Interviewer: The target is a bacterial DapH/DapD/GlmU-related protein: MNHPVVLRTLRPSAEIAIGEDVGISGASICAATSITIGDGTLLGANVSIVDTDFHPIESAARRYSSMPDPSEHDKVTIGPNVFIGTNTIVLKGSSIGEGSVVGAGSVIKGKFPPRSIIAGNPARVIRQFSVGDSTAHEHRVDQVGER

The starting binder is: SRPSAEVTETENGVSLRRKGKGARKINLTYDPDENTFIIPAEDFEAFRKLLKSFKLPIFKATARALVEALKEAAQ

A model of the two together, with the target as the first chain:
């Protein structure tokens, strides 16, 4: 996939903060307020992250309207060690907790807990990982003799 | 000491290259009126590392401000 990484700020005060070891396979990130992506997170191809509607939702002359005023509630926060599947759209005000996995083609709106599988349009928590849900957990196969 | 790079403003963007043998050139497109950077996907990691080596905040300011900071750091 050859989609470039497009980074855009819409206001002088807007910020895009990308942590260490973040992998981006080609994504569009457009900030009017603040978009933060934590360390080790992977963005699949054609992911789109925005923290604004770009135009008012309630407008009679939307083509000529200005962008809505920014709010602290509009910021987007993506935690560390998150995987966001291909073609996912992350909308204003959303947060994704650390270690979560977002299925391809999802539309993220809202606040999502850490260590969760998240998918759909609109996205929902499908399952949360339990403590010790690692397949490499513990004396591994040696203890149980099997796998 | 500060790492060095070549920063050349082009008609439609910025050309970056870390100084040194074999360093690959990174061609960024930017639109200062829309505050937009376009970075080829295969070059994103190299671009991110270059910003980190100059201790520049990744994407904290307008596209113009980032270009000016890169020019200053590379001098």
């Amino acid at each position: 996939m050859n989609h470039p990484v497009v980074l855009r700020t819409l206001r002088p005060s807007a910020e895009i903060a990308i942590g260490e070891d973040v992998g981006i396979s080609g994504a569009s990130i457009c900030a009017a307020t603040s978009i933060t992506i934590g360390d080790g997170t992977l963005l699949g191809a054609n992911v789109s992250i925005v923290d604004t509607d770009f135009h008012p939702i309630e407008s009679a002359a939307r083509r000529y309207s200005s962008m809505p005023d920014p709010s602290e509630h509009d910021k987007v926060t993506i935690g560390p060690n998150v995987f966001i599947g291909t073609n996912t759209i992350v909308l204003k005000g959303s947060s994704i907790g650390e270690g979560s996995v977002v299925g391809a083609g999802s539309v993220i709106k809202g606040k999502f807990p850490p260590r969760s599988i998240i998918a759909g349009n609109p996205a929902r928590v499908i399952r949360q990982f339990s403590v010790g849900d690692s397949t490499a957990h513990e004396h591994r196969v040696d203890q149980v003799g099997e796998r | 000491s500060r790492p060095s790079a070549e920063v050349t403003e082009t008609e439609n963007g910025v050309s970056l290259r870390r100084k040194g043998k074999g360093a690959r050139k990174i061609n960024l497109t930017y639109d200062p009126d829309e505050n937009t950077f376009i970075i080829p996907a295969e070059d994103f990691e190299a671009f991110r590392k270059l910003l980190k080596s100059f201790k520049l905040p990744i994407f904290k300011a307008t596209a113009r401000a980032l270009v000016e900071a890169l020019k200053e750091a590379a001098q």

Designer: Every structure and outcome here is a prediction, with no affinity measurements behind it.

Interviewer: Binder F37 pairs backbones with target L7, F59 packs against target L7, I16 and I18, and T62 grazes target T9. Would you expect F37→R/F59→W/T62→E to help?

Designer: No, it should hinder engagement. No reliable pose emerges, so the cause is unclear.

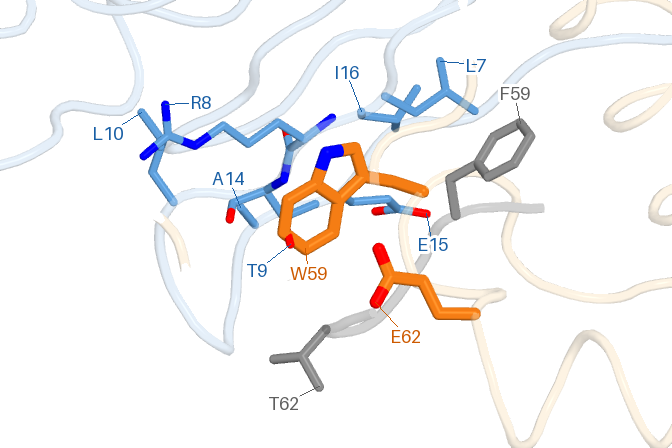
F59→W/T62→E overlaid on the earlier pose near target L7, T9 and I16, with old side chains gray, new ones orange and target residues blue. Only one of the repeated predictions is pictured each time, with dashes for its possible hydrogen bonds; some don't hold up in repeat predictions, and the text doesn't count them.

Interviewer: Binder A41 brushes target H3 to V5, F44 rests on target V5 and I24, and K60 on target E15. Does A41→E/F44→I/K60→D hold on more tightly?

Designer: Seemingly not; its predicted grip loosens, and its placement is uncertain. Aspartate might repel target E15, but no change is isolated.

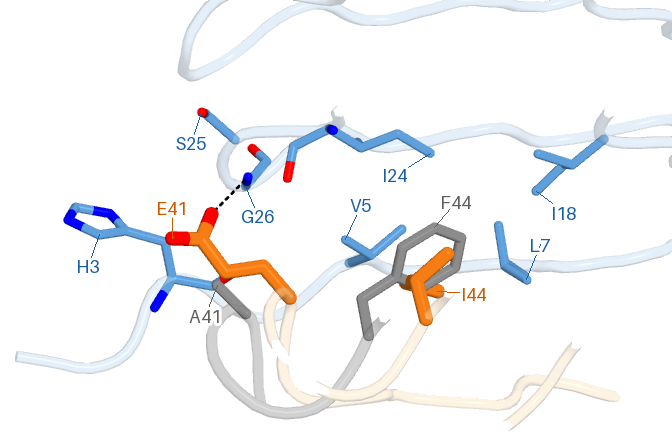
A41→E/F44→I near target H3, V5 and I24.

Interviewer: Binder T36 lies against target R8, and E45 skims target V22. With T36→L/E45→Y, is binding predicted to drop?

Designer: No, it's predicted to stay level, though without a dependable pose to explain why. The starting design remains the running best.

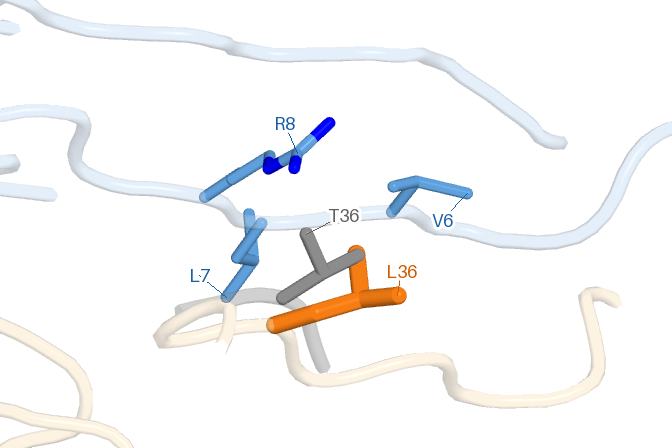
T36→L beside target V6, L7 and R8.

Interviewer: Binder K60 contacts target E15. Does K60→R compromise recognition?

Designer: No, modelled recognition is essentially unaffected. Arginine adds a salt bridge to that glutamate, perhaps too exposed to matter. Lysine stays.

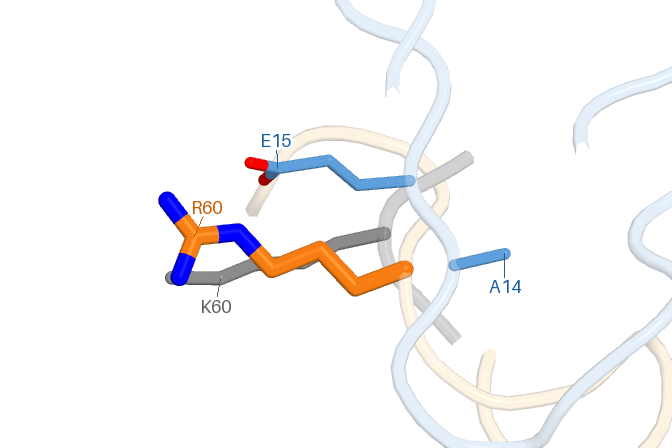
K60→R beside target A14 and E15.

Interviewer: Binder F59 also pairs backbones with target I16, while A63 has no steady contact. Is F59→K/A63→P likely to gain or lose affinity?

Designer: It's predicted to gain a great deal, and becomes the running best. P63 packs against target L7, R8 and T9. The binder's loop shifts register, with K59 bonding to target I18's backbone and A61 to I16's. That rearrangement may explain the gain, though neither change can take sole credit.

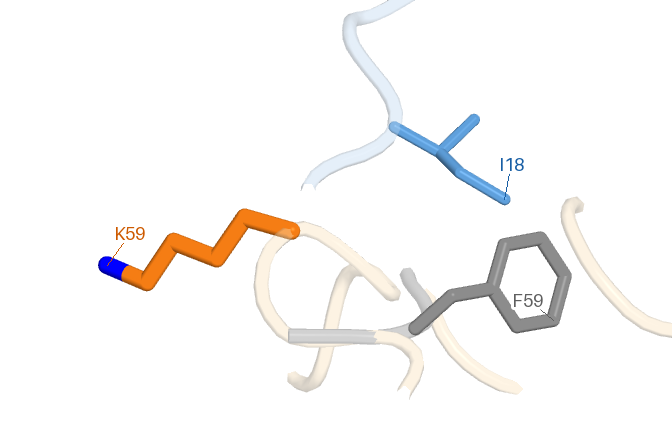
F59→K near target I18, with the old binder overlaid on the new pose.

Interviewer: Binder F37 makes its backbone bond to target L7. Would you expect F37→L to help?

Designer: Yes, it's predicted to help, and joins the running best. The bond persists, binder I39 packs against target V5 and L7, and I58 takes over the pairing with target I18. The smaller side chain may let its neighbours settle closer.

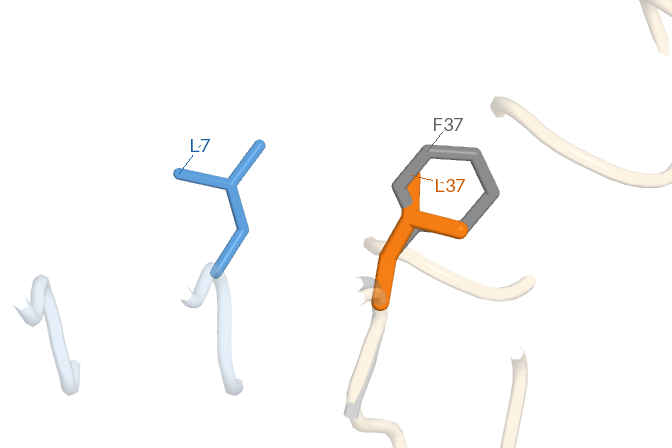
F37→L beside target L7.

Interviewer: Binder I58 also packs against target I18, and A61 pairs with target I16. Does I58→A/A61→V hold on more tightly?

Designer: Seemingly not; its modelled grip stays similar, so it isn't kept. A58 scarcely reaches target I18, while V61 adds packing on target L7. The two effects may cancel.

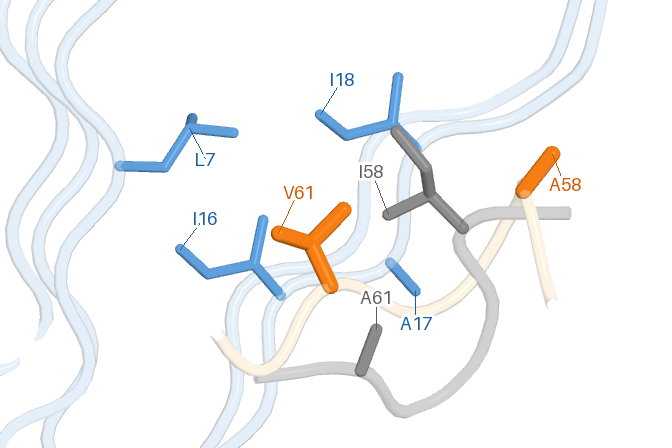
I58→A/A61→V near target L7, I16 and I18.

Interviewer: Binder F44 rests on target V5 and I24, E45 sits near the like-charged target D21, and A61 bonds to target I16. With F44→W/E45→D/A61→V, is binding predicted to drop?

Designer: No, it's predicted to rise, making this the running best. W44 additionally covers target I18 and G23 and hydrogen-bonds to V22's backbone. D45 stays clear of the target, and V61 keeps its bond. Binder R48 trades a salt bridge with target D21 for bonds to the backbone of I18 and G19. Fuller packing and reduced repulsion could both contribute.

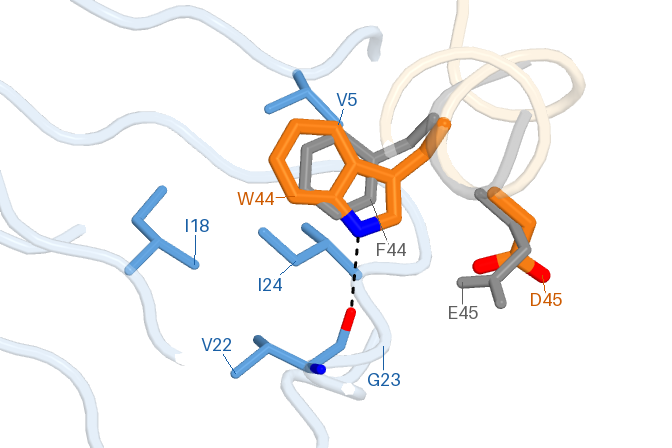
F44→W/E45→D near target V5, I18, V22 and I24.

Interviewer: Take those R48 bonds, binder T36 on target R8, and K60, which touches target E15 and pairs with I16. Does T36→E/R48→Q/K60→P compromise recognition?

Designer: Yes, predicted recognition suffers. E36 adds contact with target V6, Q48 bonds to the target backbone at D21 and V22 instead, and P60 loses its pairing. Either of the last two could be responsible.

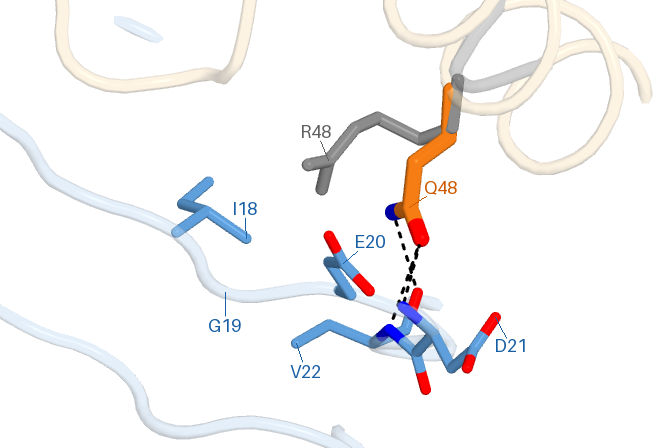
R48→Q beside target I18 to V22.

Interviewer: Binder N35 pairs with target T9, T36 meets target R8, and P57 grazes target E20. Is N35→D/T36→E/P57→S likely to gain or lose affinity?

Designer: Likely neither; predicted affinity holds, and the running best stands. D35 adds a hydrogen bond to target T9, E36 reaches target V6, and S57 remains peripheral. These additions apparently count for little.

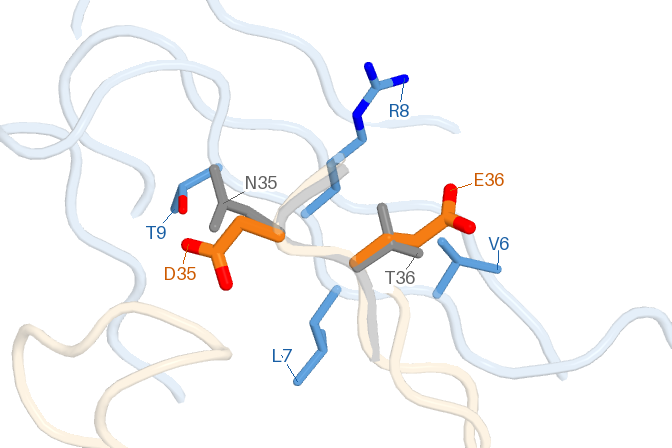
N35→D/T36→E along target V6 to T9.

Interviewer: Binder I58 now packs across target I16, A17 and I18. Would you expect I58→V to help?

Designer: No, it should hinder engagement. Valine only brushes target I18 and E20, and both binder 58 and K60 lose their backbone pairing. Isoleucine's extra carbon may help seat the loop, although alanine was tolerated alongside A61→V earlier.

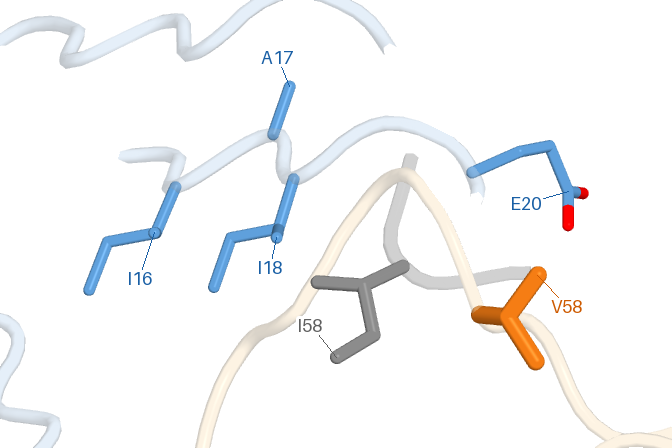
I58→V near target I16, A17, I18 and E20.

Interviewer: Binder T36 leans on target R8. Does T36→E alone hold on more tightly?

Designer: Seemingly not; the computed grip stays similar. Glutamate touches target V6 and R8 but forms no salt bridge, which may be why it offers nothing over threonine.

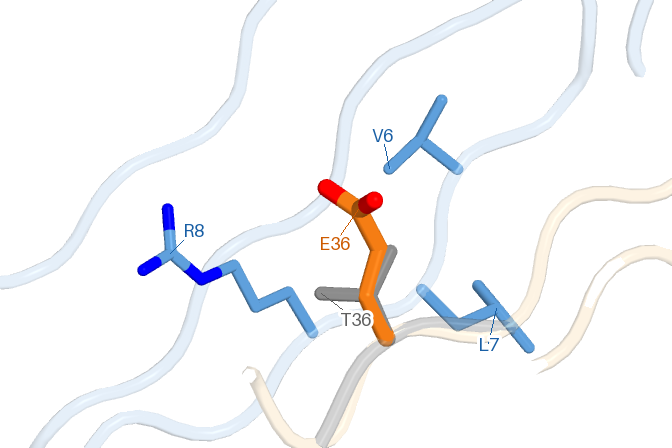
T36→E beside target V6 and R8.

Interviewer: Binder K60 has its contacts with target E15 and I16. With K60→P alone, is binding predicted to drop?

Designer: Yes, it's predicted to drop. Proline still touches target E15, but the bond to I16 disappears, as do binder R48's backbone bonds. Proline has no amide hydrogen and restricts the backbone, which probably spoils the pairing.

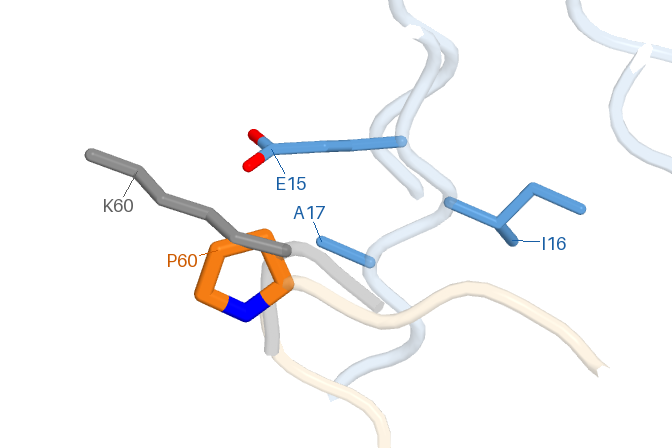
K60→P beside target E15, I16 and A17.

Interviewer: Binder N35 and K60 pair with target T9 and I16, while W44 covers the patch around target V5 and I24. Does N35→Y/W44→I/K60→N compromise recognition?

Designer: Yes, severely in the prediction, and no trustworthy pose remains. Both variants with isoleucine at 44 fare worse, suggesting a need for a large ring, but both carry other changes.

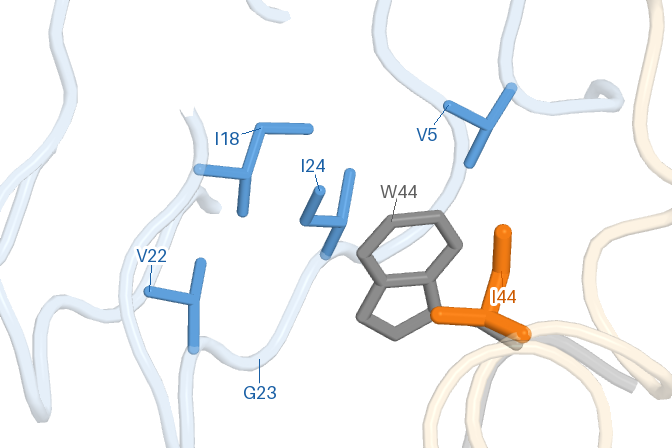
W44→I near target V5, I18 and I24.

Interviewer: Binder N35 meets target T9 through its backbone. Is N35→D alone likely to gain or lose affinity?

Designer: Likely neither; computed affinity holds. Aspartate adds a hydrogen bond to target T9, while binder I38 loses contact with target V6. The new bond may merely replace one with water, and it isn't kept.

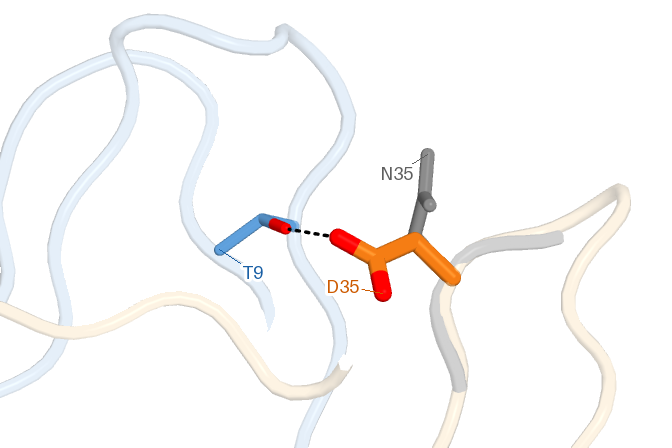
N35→D beside target T9.

Interviewer: Binder R48 bonds to target I18 and G19, and I58 lies across target I16 to I18. Would you expect R48→Q/I58→A to help?

Designer: No, it should hinder engagement. Q48 bonds to the target backbone at G19 and V22, and A58 keeps its pairing but loses its packing. Both weaken the modelled hold around target I18, so the blame can't be divided.

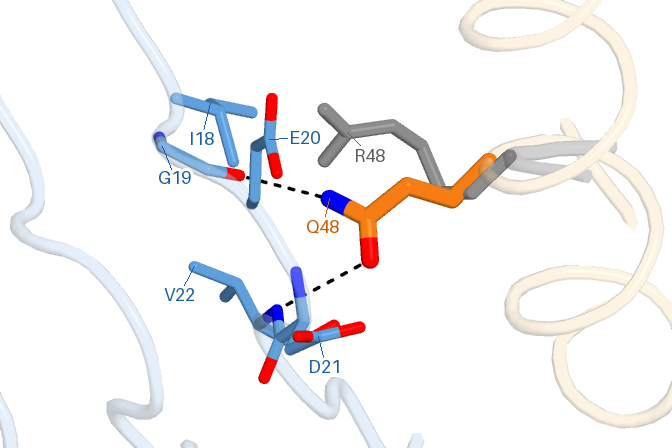
R48→Q near target I18, G19 and V22.

Interviewer: Binder K59 only skims target I16 and A17. Does K59→E hold on more tightly?

Designer: Seemingly not; its predicted grip loosens. Glutamate also makes little contact, yet binder I58 loses its bond to target I18 and its packing on I16 and A17. A negative charge may sit poorly along a stretch flanked by target E15 and E20.

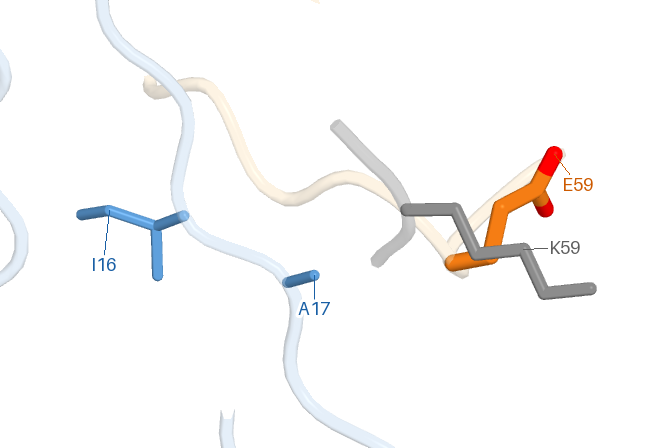
K59→E beside target I16 and A17.

Interviewer: Which design is best overall?

Designer: The one carrying F37→L/F44→W/E45→D/F59→K/A61→V/A63→P. It's predicted to bind far better than the start, with a confidently modelled interface: SRPSAEVTETENGVSLRRKGKGARKINLTYDPDENTLIIPAEDWDAFRKLLKSFKLPIKKVTPRALVEALKEAAQ

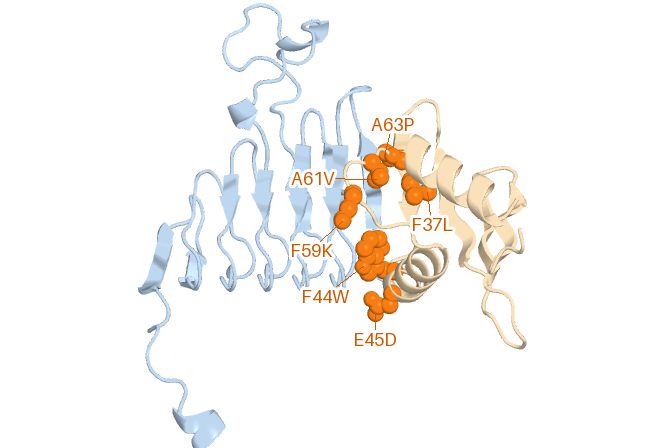
The final complex, with the target pale blue, the binder pale orange and side chains that differ from the start as orange spheres.

Interviewer: What does this target want from a binder?

Designer: The predictions favor backbone pairing along two target strands. Binder N35, L37 and I39 pair with target T9, L7 and V5, while I58, K60 and V61 pair with target I18 and I16. Around that, they favor leucine over phenylalanine at 37 and isoleucine over valine at 58. With less certainty, since they came in combinations, they favor tryptophan at 44 on the hydrophobic patch, arginine at 48 reaching the target backbone, and proline at 63 against target L7 to T9.

They disfavor proline at 60, glutamate at 59 and probably a smaller side chain at 44. Extra polar contacts from 35 or 60, or an acid at 36, bring no predicted gain.